# Fitting an antibody to a response regulator receiver domain

A surface that mixes exposed hydrocarbon with charges of both signs poses a double problem. A binder must cover the nonpolar side chains while leaving each charged group either a suitable partner or access to water. Here that surface is formed by helices and a strand edge of a response regulator receiver domain protein from Roseovarius, and the binder is an antibody Fv.

Target sequence: MALSSVLVVEDDPVICVGLEVALSDAGCQSLKSACSYEDALAAINARSFDYCILDLDLGNSFKGPFPNEPEGRRLLAILQSRGVSTVVYSGILDEQRRIRDLDPSVITIDKTEPAQTVIEALGRFKRSNSALA

Starting Fv: VH: QVQLVQSGAEVKKPGASVKVSCKAFGYTFTFYNIHWVRQAPGQGLEWVGWIDPDDGDTNYAQKFQGRVTMTRDTSISTAYMELSRLRSDDTAVYYCARPRGGSSPLGAFAYWGQGTMVTVSS VL: DIQMTQSPSSVSASVGDRVTIACRASQSISIILNWYQQRPGKAPQLLIYALNRLASGVPSRFSGSGSGTDFTLTINSLQPEDFATYYCQQGLSKPLTFGGGTKLEIK

The two are predicted to dock like this:
């Protein structure tokens, strides 16, 4: 069964291409890329997504009512509140640990891992969602 | 089964506008960007821009900024490119193209329309 | 803008030959390089994407290699249907840009 609707939040075009190729090879039918947290919010508000691959290390700061809050964690909280199955793909070990502590249902994968590892992690959500186990 | 079908050839005078259509078949139209690429006679390929049919967002090459408008009508799965203030050097075949992967802006155009010849002559 | 330079601009070859086509980017584009084949009077067709991945239905005699700024398309055992023009294209940044093309002609 193909991954049907995936949001990729990533500002590094090399990583984004690697994820796009892996998602297409896995049969993803709907892929939206966002290179900023602002663009990701706009995408989430415009339509629904089943899955998200989220980079917590995007370079631009969001200047909103919570200027000291990391923008990536704020976006993650929004995705969680909307039931979007999210894999965090980050190079920051402390952020990965913090996320796992806050919500063990969020899978964290270090950026030293290849894009295929991220795709396999999305598949774990798919198996869980469709199984009666 | 994926197919992009473009409108017919156009002949225009300098200063006029042209609007080329691209109708999509065989896939969910809003899931993939539509890019426009042109090719002057005997020349190479030149990227004009893209439209995301999901939200209507566009990105144009700076060379065309202010002269090109890309739109879509999701009810008939059709994208449009309008080029205004035509010059003789706008004479080209205009292609629409769909990337292989999603609404990513990164290219890899797996599907192409048949092309629309636009001739600008005085 | 990232300039894409192809060489040679044309090449004559015989069926069965091995042909290489070079493409250079004016700055690093990592592996974000695509190749297209265009037959006379036809739209381009995707041949290779993301450096070395064959598009659907493309025979294995085609291969892509390189990285950074220097890229190569290789055709092993040239076939009659391979006589066409080949374009490279970078997908890293806007505007997306193509090489000037390499015309492959039968000798």
């Amino acid at each position: 069964m193909a991954l049907s609707s995936v949001l990729v939040v990533e500002d590094d075009p090399v990583i984004c291409v690697g994820l796009e190729v892996a998602l297409s090879d896995a049969g993803c039918q709907s892929l939206k890329s966002a290179c900023s947290y602002e663009d990701a919010l706009a995408a989430i508000n415009a339509r629904s997504f089943d899955y998200c691959i989220l980079d917590l290390d995007l370079g631009n700061s969001f200047k909103g009512p919570f200027p000291n809050e990391p923008e990536g964690r704020r976006l993650l909280a929004i995705l969680q509140s909307r039931g979007v199955s999210t894999v965090v793909y980050s190079g920051i070990l402390d952020e990965q640990r913090r996320i796992r502590d806050l919500d063990p249902s969020v899978i964290t994968i270090d950026k030293t891992e290849p894009a295929q590892t991220v795709i396999e992690a999305l598949g774990r959500f798919k198996r869980s969602n469709s199984a009666l186990a | 089964q994926v197919q992009l079908v473009q409108s017919g050839a156009e002949v225009k005078k300098p200063g006029a506008s042209v609007k080329v259509s691209c109708k999509a078949f065989g896939y969910t139209f809003t899931f993939y960007n539509i890019h426009w690429v042109r090719q002057a006679p005997g020349q190479g390929l030149e990227w004009v821009g893209w439209i995301d049919p999901d939200d209507g967002d566009t990105n144009y090459a700076q060379k065309f900024q202010g002269r090109v408008t890309m739109t879509r009508d999701t009810s008939i799965s059709t994208a449009y490119m309008e080029l205004s203030r035509l010059r003789s050097d706008d004479t080209a075949v205009y292609y629409c193209a769909r990337p292989r992967g999603g609404s990513s802006p990164l290219g890899a155009f797996a599907y192409w329309g048949q092309g629309t010849m636009v001739t600008v002559s005085s | 803008d990232i300039q894409m330079t192809q060489s040679p601009s044309s090449v004559s070859a015989s069926v069965g030959d091995r042909v290489t086509i070079a493409c250079r980017a004016s700055q690093s584009i990592s592996i974000i390089l695509n190749w297209y084949q265009q037959r006379p009077g036809k739209a381009p067709q995707l041949l290779i994407y993301a450096l070395n991945r064959l598009a659907s239905g493309v025979p294995s005699r085609f291969s892509g290699s390189g990285s950074g700024t220097d890229f190569t398309l290789t055709i092993n055992s040239l076939q009659p249907e391979d006589f066409a023009t080949y374009y490279c294209q970078q997908g890293l940044s806007k505007p997306l840009t193509f090489g000037g093309g390499t015309k492959l002609e039968i000798k």

HC and LC denote the antibody's heavy and light chains, each numbered sequentially. All structures and binding effects described here are computed estimates that await experimental testing.

In the starting model, HC Leu106 and several LC residues cover a nonpolar stretch of helix made of target Pro13, Val14, Val17 and Val21. HC Ser103 forms a backbone hydrogen bond with target Leu31. Acidic HC residues meet target Lys32 and Arg47, while arginines from both chains meet target Asp25. Each mutant is made from, and compared with, the parent, meaning the best design up to that point.

## 1. HC Asp54 and HC Leu106

This mutant has glutamate in place of HC Asp54, which forms a salt bridge with target Arg47, and threonine in place of HC Leu106, which rests against target Val17. The sequence containing both is predicted to bind more loosely, so the starting design remains the parent.

No reliable bound arrangement emerges. Contacts therefore cannot tell us whether the longer acid, the smaller threonine or their combination is responsible.

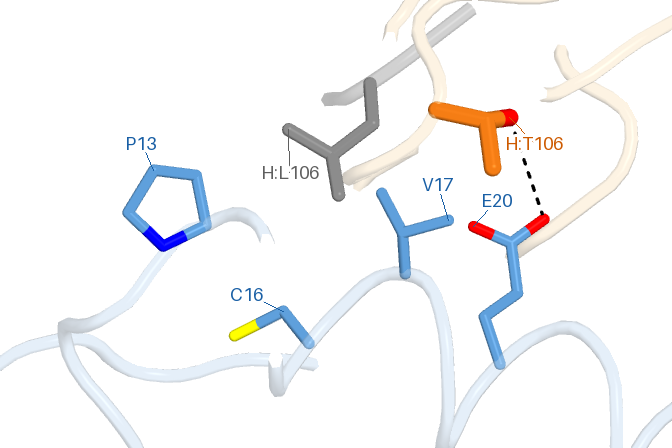
Threonine in place of HC Leu106, with the old side chain gray, the new one orange, and target Pro13, Cys16, Val17 and Glu20 blue. Only one of the repeated predictions is pictured each time, with dashes for its possible hydrogen bonds; the text goes by what most predictions agree on, which may be fewer bonds.

## 2. HC Gly101 and LC Arg53

Phenylalanine in place of HC Gly101 accompanies lysine in place of LC Arg53. The glycine only grazes target Glu20, Ser24 and Leu31; the arginine contacts target Val21 and pairs with Asp25. For these mutations, the computed binding verdict is favorable, and the mutant becomes the parent.

HC Phe101 lies against target Glu20, Leu23, Ser24, Cys28 and Leu31, between helix and strand. HC Ser103 trades a hydrogen bond to the backbone of target Leu31 for one to that of Ser33. LC Lys53 still touches target Val21, but LC Tyr49 no longer does, and both salt bridges to target Asp25 disappear. Burial of the ring plausibly outweighs these losses, although this mutant does not separate the two mutations.

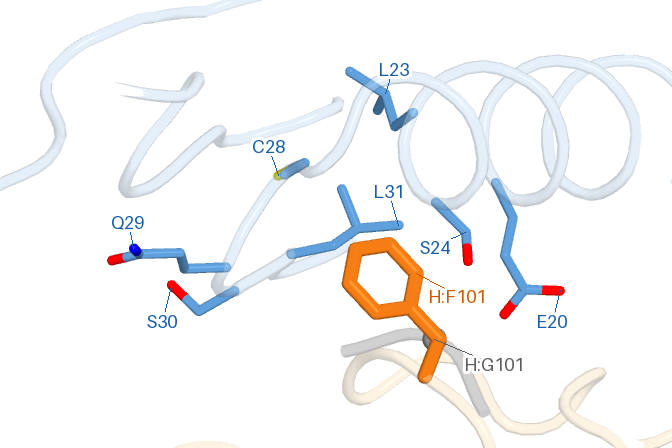
Phenylalanine in place of HC Gly101, beside target Glu20, Leu23, Ser24, Cys28 and Leu31.

## 3. LC Ser30

Here methionine stands in place of LC Ser30, which lightly brushes target Val14. Set against the parent for predicted binding, the mutant is at a large disadvantage and is dropped.

The complex cannot be modelled with confidence. Methionine might seem a natural partner for valine, but this position may lack room for a long side chain.

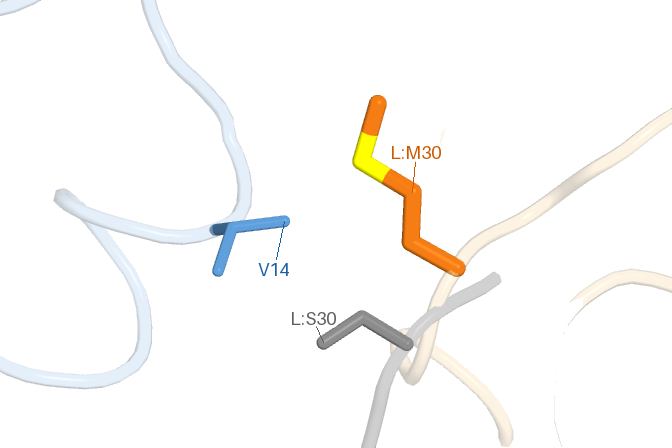
Methionine in place of LC Ser30, near target Val14.

## 4. HC Leu106

The mutation is isoleucine in place of HC Leu106, which in this parent contacts target Pro13 and Val17. The model says it leaves the interface about as strong as before, and the parent is retained.

Isoleucine keeps the contact with target Val17 and loses that with Pro13. The two isomers differ in where they branch, a difference that seems to matter little here.

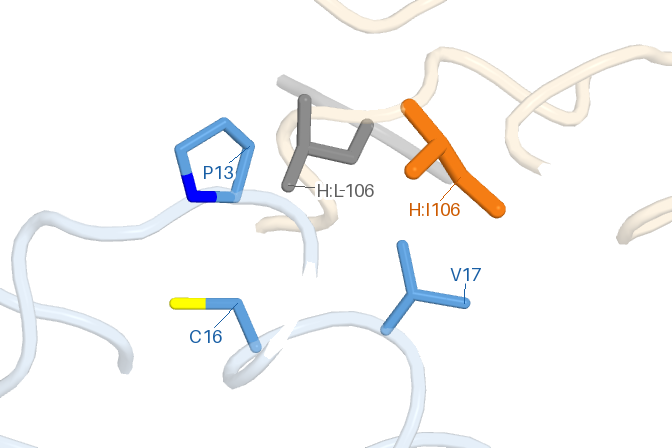
Isoleucine in place of HC Leu106, with target Pro13, Cys16 and Val17.

## 5. HC Asp54 and LC Ser30

This mutant combines asparagine in place of HC Asp54, the partner of target Arg47, with valine in place of LC Ser30, at the edge of target Val14. The resulting sequence is expected to bind far more loosely and is set aside.

Its placement on the target is uncertain. Asparagine lacks the charge needed for a salt bridge, and valine exchanges a hydroxyl for branched hydrocarbon; either could contribute.

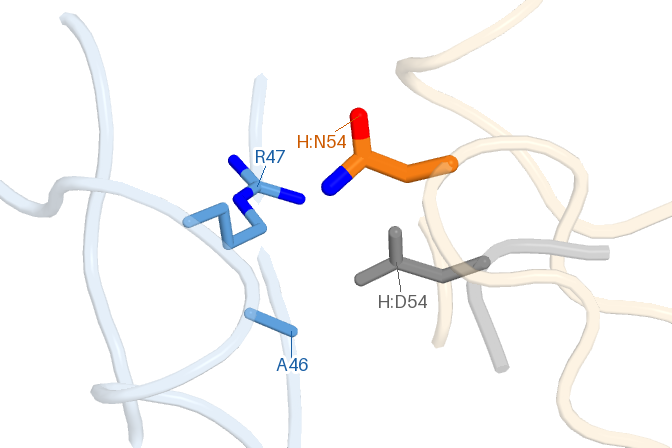
Asparagine in place of HC Asp54, beside target Ala46 and Arg47.

## 6. HC Phe101

Valine in place of HC Phe101 removes the ring that spans target Glu20, Leu23, Ser24, Cys28 and Leu31. The predicted verdict on binding is unfavorable, so phenylalanine stays.

Valine packs only against target Leu31, and HC Ser103 loses its hydrogen bond to the backbone of target Ser33. A short side chain probably covers too little of the space between helix and strand.

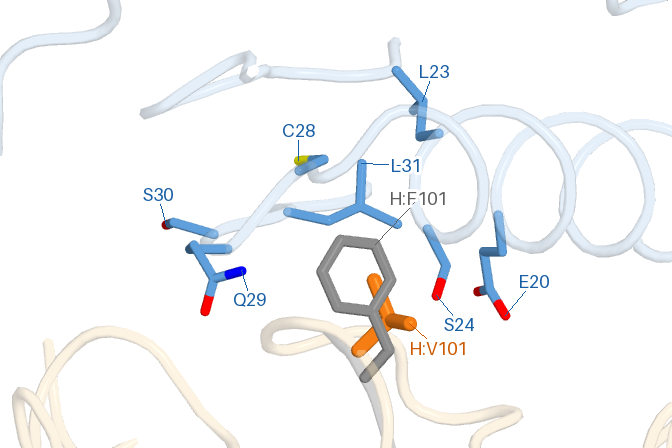
Valine in place of HC Phe101, with target Glu20, Leu23, Ser24, Cys28 and Leu31.

## 7. HC Gly107 and LC Ile32

Arginine in place of HC Gly107, which has no persistent target contact, joins phenylalanine in place of LC Ile32, which covers target Pro13, Val14 and Val17. In modelled binding, the advantage goes to the parent by a wide margin, and neither mutation is kept.

There is no dependable structure to inspect. Both mutations add bulk: the ring may crowd the helix, and arginine may disturb a loop shape that glycine permits.

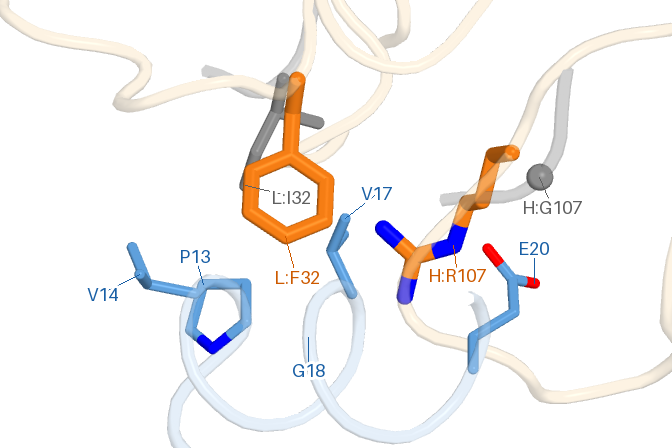
Phenylalanine in place of LC Ile32 and arginine in place of HC Gly107, overlaid on the parent's pose with target Pro13, Val14, Val17, Gly18 and Glu20.

## 8. HC Phe101 and LC Lys53

This mutant carries leucine in place of HC Phe101, the ring between the target's helix and strand, and arginine in place of LC Lys53, which touches target Val21. According to the model, interface strength is essentially unchanged, and the parent stands.

Leucine reaches target Glu20, Ser24, Cys28, Gln29 and Leu31, while arginine keeps target Val21 and restores a salt bridge to Asp25. Notice that this mutant differs from the starting design only at HC position 101. That it matches the improved parent supports the value of filling this space, even without an aromatic ring.

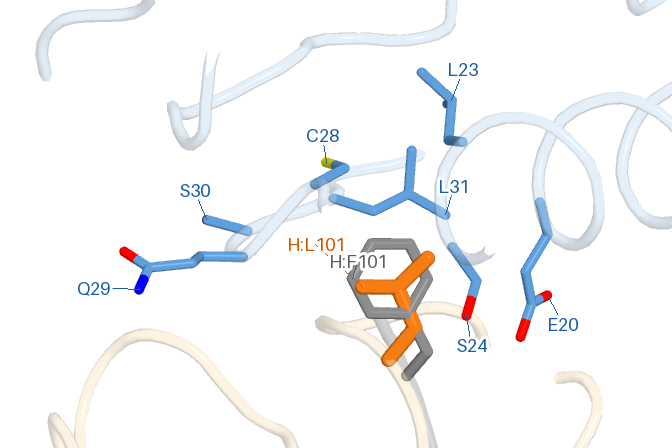
Leucine in place of HC Phe101, among target Glu20, Ser24, Cys28, Gln29 and Leu31.

## 9. HC Phe101

Next comes isoleucine in place of HC Phe101, whose contacts run from target Glu20 to Leu31. The sequence containing isoleucine is computed to bind less tightly and is not carried forward.

It retains target Ser24, Cys28 and Leu31 but misses Glu20 and Leu23, and the hydrogen bond from HC Ser103 to target Ser33 again disappears. Like valine, isoleucine branches next to the backbone, which may limit its fit.

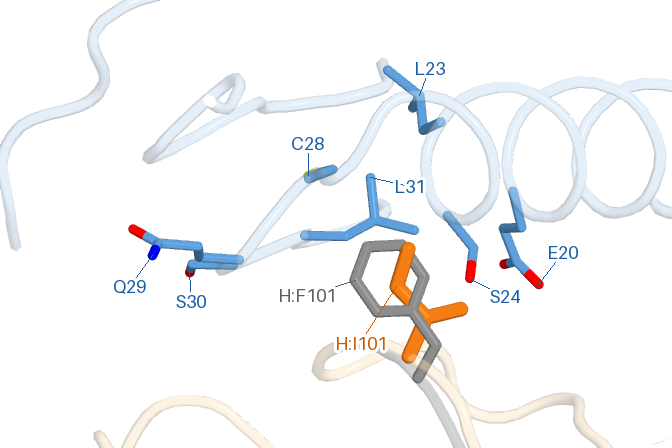
Isoleucine in place of HC Phe101, with target Glu20, Leu23, Ser24, Cys28 and Leu31.

## 10. HC Phe31 and HC Phe101

Glutamate in place of HC Phe31, which leans on target Ser30 and Arg47, is paired with valine in place of HC Phe101, which bridges helix and strand. Taken together, their predicted binding verdict is neutral, and the parent is unchanged.

Glutamate only skims target Ser30 and Arg47, while valine touches target Glu20 and Leu31. Since valine alone is unfavorable, glutamate appears to compensate. Attraction to target Arg47 is possible, but the contacts do not explain the recovery.

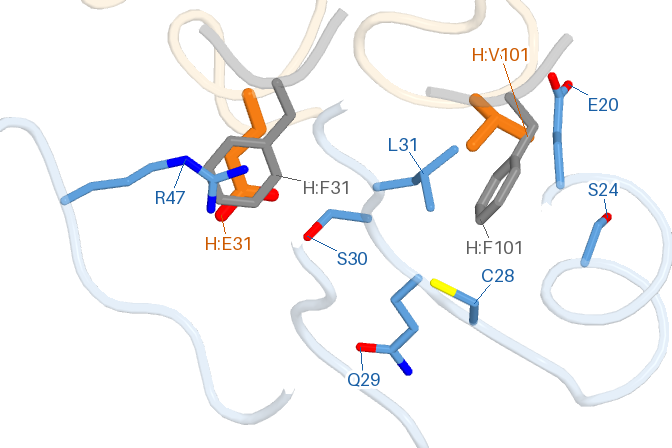
Valine in place of HC Phe101 and glutamate in place of HC Phe31, with target Glu20, Ser30, Leu31 and Arg47.

## 11. HC Asp52 and HC Gly107

The mutations are tyrosine in place of HC Asp52, which forms a salt bridge with target Lys32, and arginine in place of HC Gly107, which makes no lasting contact. Comparing predicted binding gives a large advantage to the parent, which is kept.

The model settles on no trustworthy complex. Tyrosine removes a complementary charge, but HC Arg107 also occurs in mutant 7, so blame cannot be assigned to either alone.

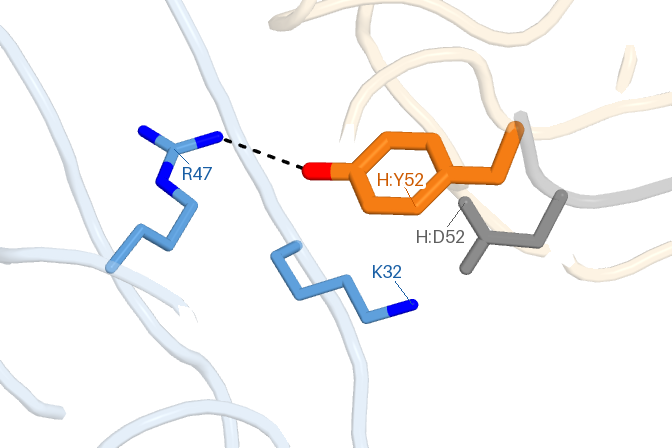
Tyrosine in place of HC Asp52, near target Lys32 and Arg47.

## 12. HC Phe101 and LC Ser30

Tyrosine in place of HC Phe101 adds a hydroxyl to the ring beside target Leu23 and Leu31, and phenylalanine in place of LC Ser30 enlarges the residue brushing target Val14. The model says the pair greatly weakens the interface, and both are discarded.

No clear binding geometry results. Every mutant that enlarges LC Ser30 fares badly, which casts suspicion there and leaves the effect of tyrosine unresolved.

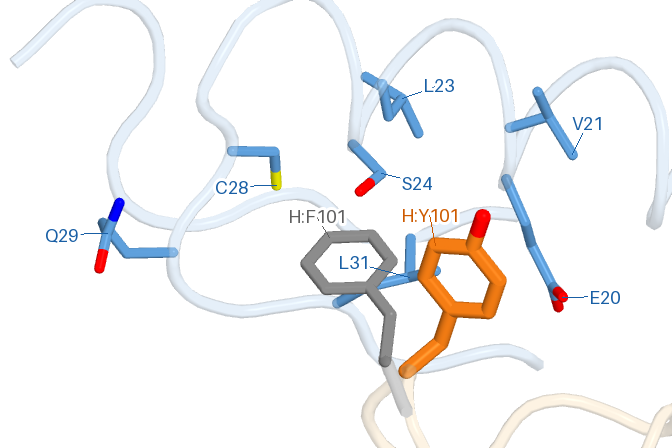
Tyrosine in place of HC Phe101, with target Glu20, Val21, Leu23, Ser24, Cys28 and Leu31.

## 13. HC Asp54 and LC Asn52

Glutamate in place of HC Asp54, which pairs with target Arg47, comes with serine in place of LC Asn52, which has no consistent target contact. The sequence containing both is predicted to bind more tightly and becomes the parent.

Glutamate forms salt bridges with target Lys32 and Arg47 and packs against Ala46 and Arg47. LC Ser52 makes no steady contact, but neighboring LC Lys53 gains a salt bridge to target Asp25. The longer reach of glutamate is a likely explanation, though serine may help indirectly.

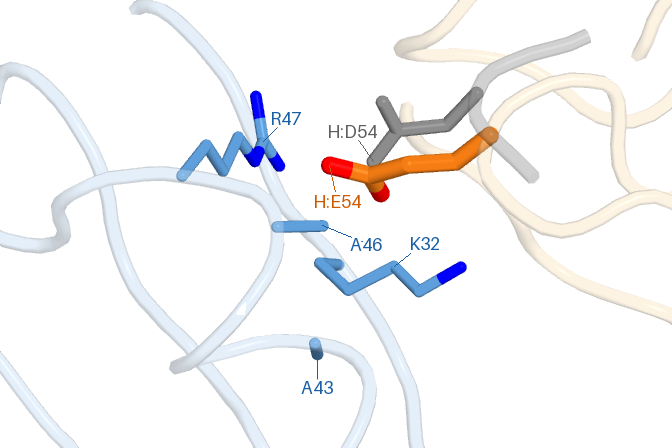
Glutamate in place of HC Asp54, with target Lys32, Ala43, Ala46 and Arg47.

## 14. HC Leu106

This mutant has threonine in place of HC Leu106, which now rests on target Pro13. For this single mutation, the computed binding verdict is favorable, and it is kept.

Threonine contacts target Val17 instead. Isoleucine does so too without benefit, so that contact alone is no explanation; smaller size or polarity may matter. HC Thr106 and HC Glu54 are together unfavorable in mutant 1, suggesting that their value depends on the surrounding sequence.

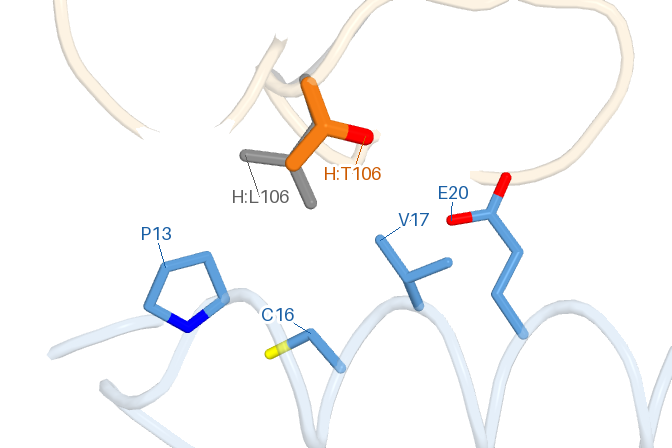
Threonine in place of HC Leu106, beside target Pro13, Cys16, Val17 and Glu20.

## What this target wants from a binder

Mutant 14 is the best design overall, with a confidently modelled interface and far better predicted binding than the start. It carries HC Glu54, HC Phe101, HC Thr106, LC Ser52 and LC Lys53.

Final Fv: VH: QVQLVQSGAEVKKPGASVKVSCKAFGYTFTFYNIHWVRQAPGQGLEWVGWIDPEDGDTNYAQKFQGRVTMTRDTSISTAYMELSRLRSDDTAVYYCARPRFGSSPTGAFAYWGQGTMVTVSS VL: DIQMTQSPSSVSASVGDRVTIACRASQSISIILNWYQQRPGKAPQLLIYALSKLASGVPSRFSGSGSGTDFTLTINSLQPEDFATYYCQQGLSKPLTFGGGTKLEIK

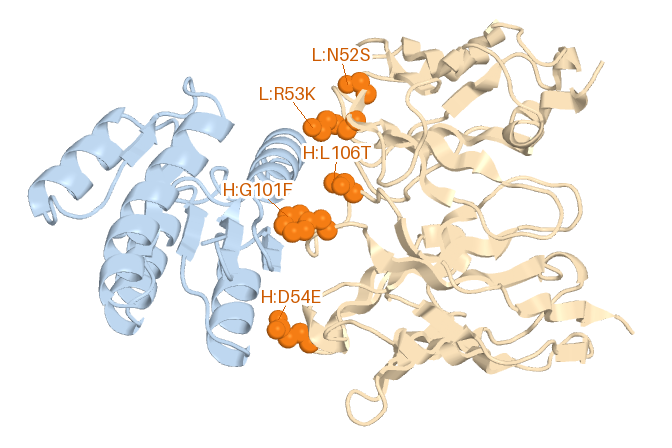
The final complex, with the target pale blue, the binder pale orange and side chains that differ from the start as orange spheres.

The predictions favor a large hydrophobic side chain at HC 101, phenylalanine or possibly leucine, between the target's helix and strand, with HC Ser103 hydrogen-bonded along the strand edge. They favor acids facing target Lys32 and Arg47, supplied by HC Asp52 and the longer HC Glu54, and a base at LC 53 beside target Val21 and Asp25. Over the nonpolar helix, the preferred design places compact residues, LC Ser30, LC Ile32 and, in this background, HC Thr106, flanked by LC Tyr49 and LC Leu92.

The predictions argue against enlarging LC Ser30, and against valine or isoleucine as lone replacements for HC Phe101. On the weaker evidence of paired mutations, they also discourage removing the charge at HC 52 or HC 54, putting an aromatic ring at LC 32, or placing arginine at HC 107.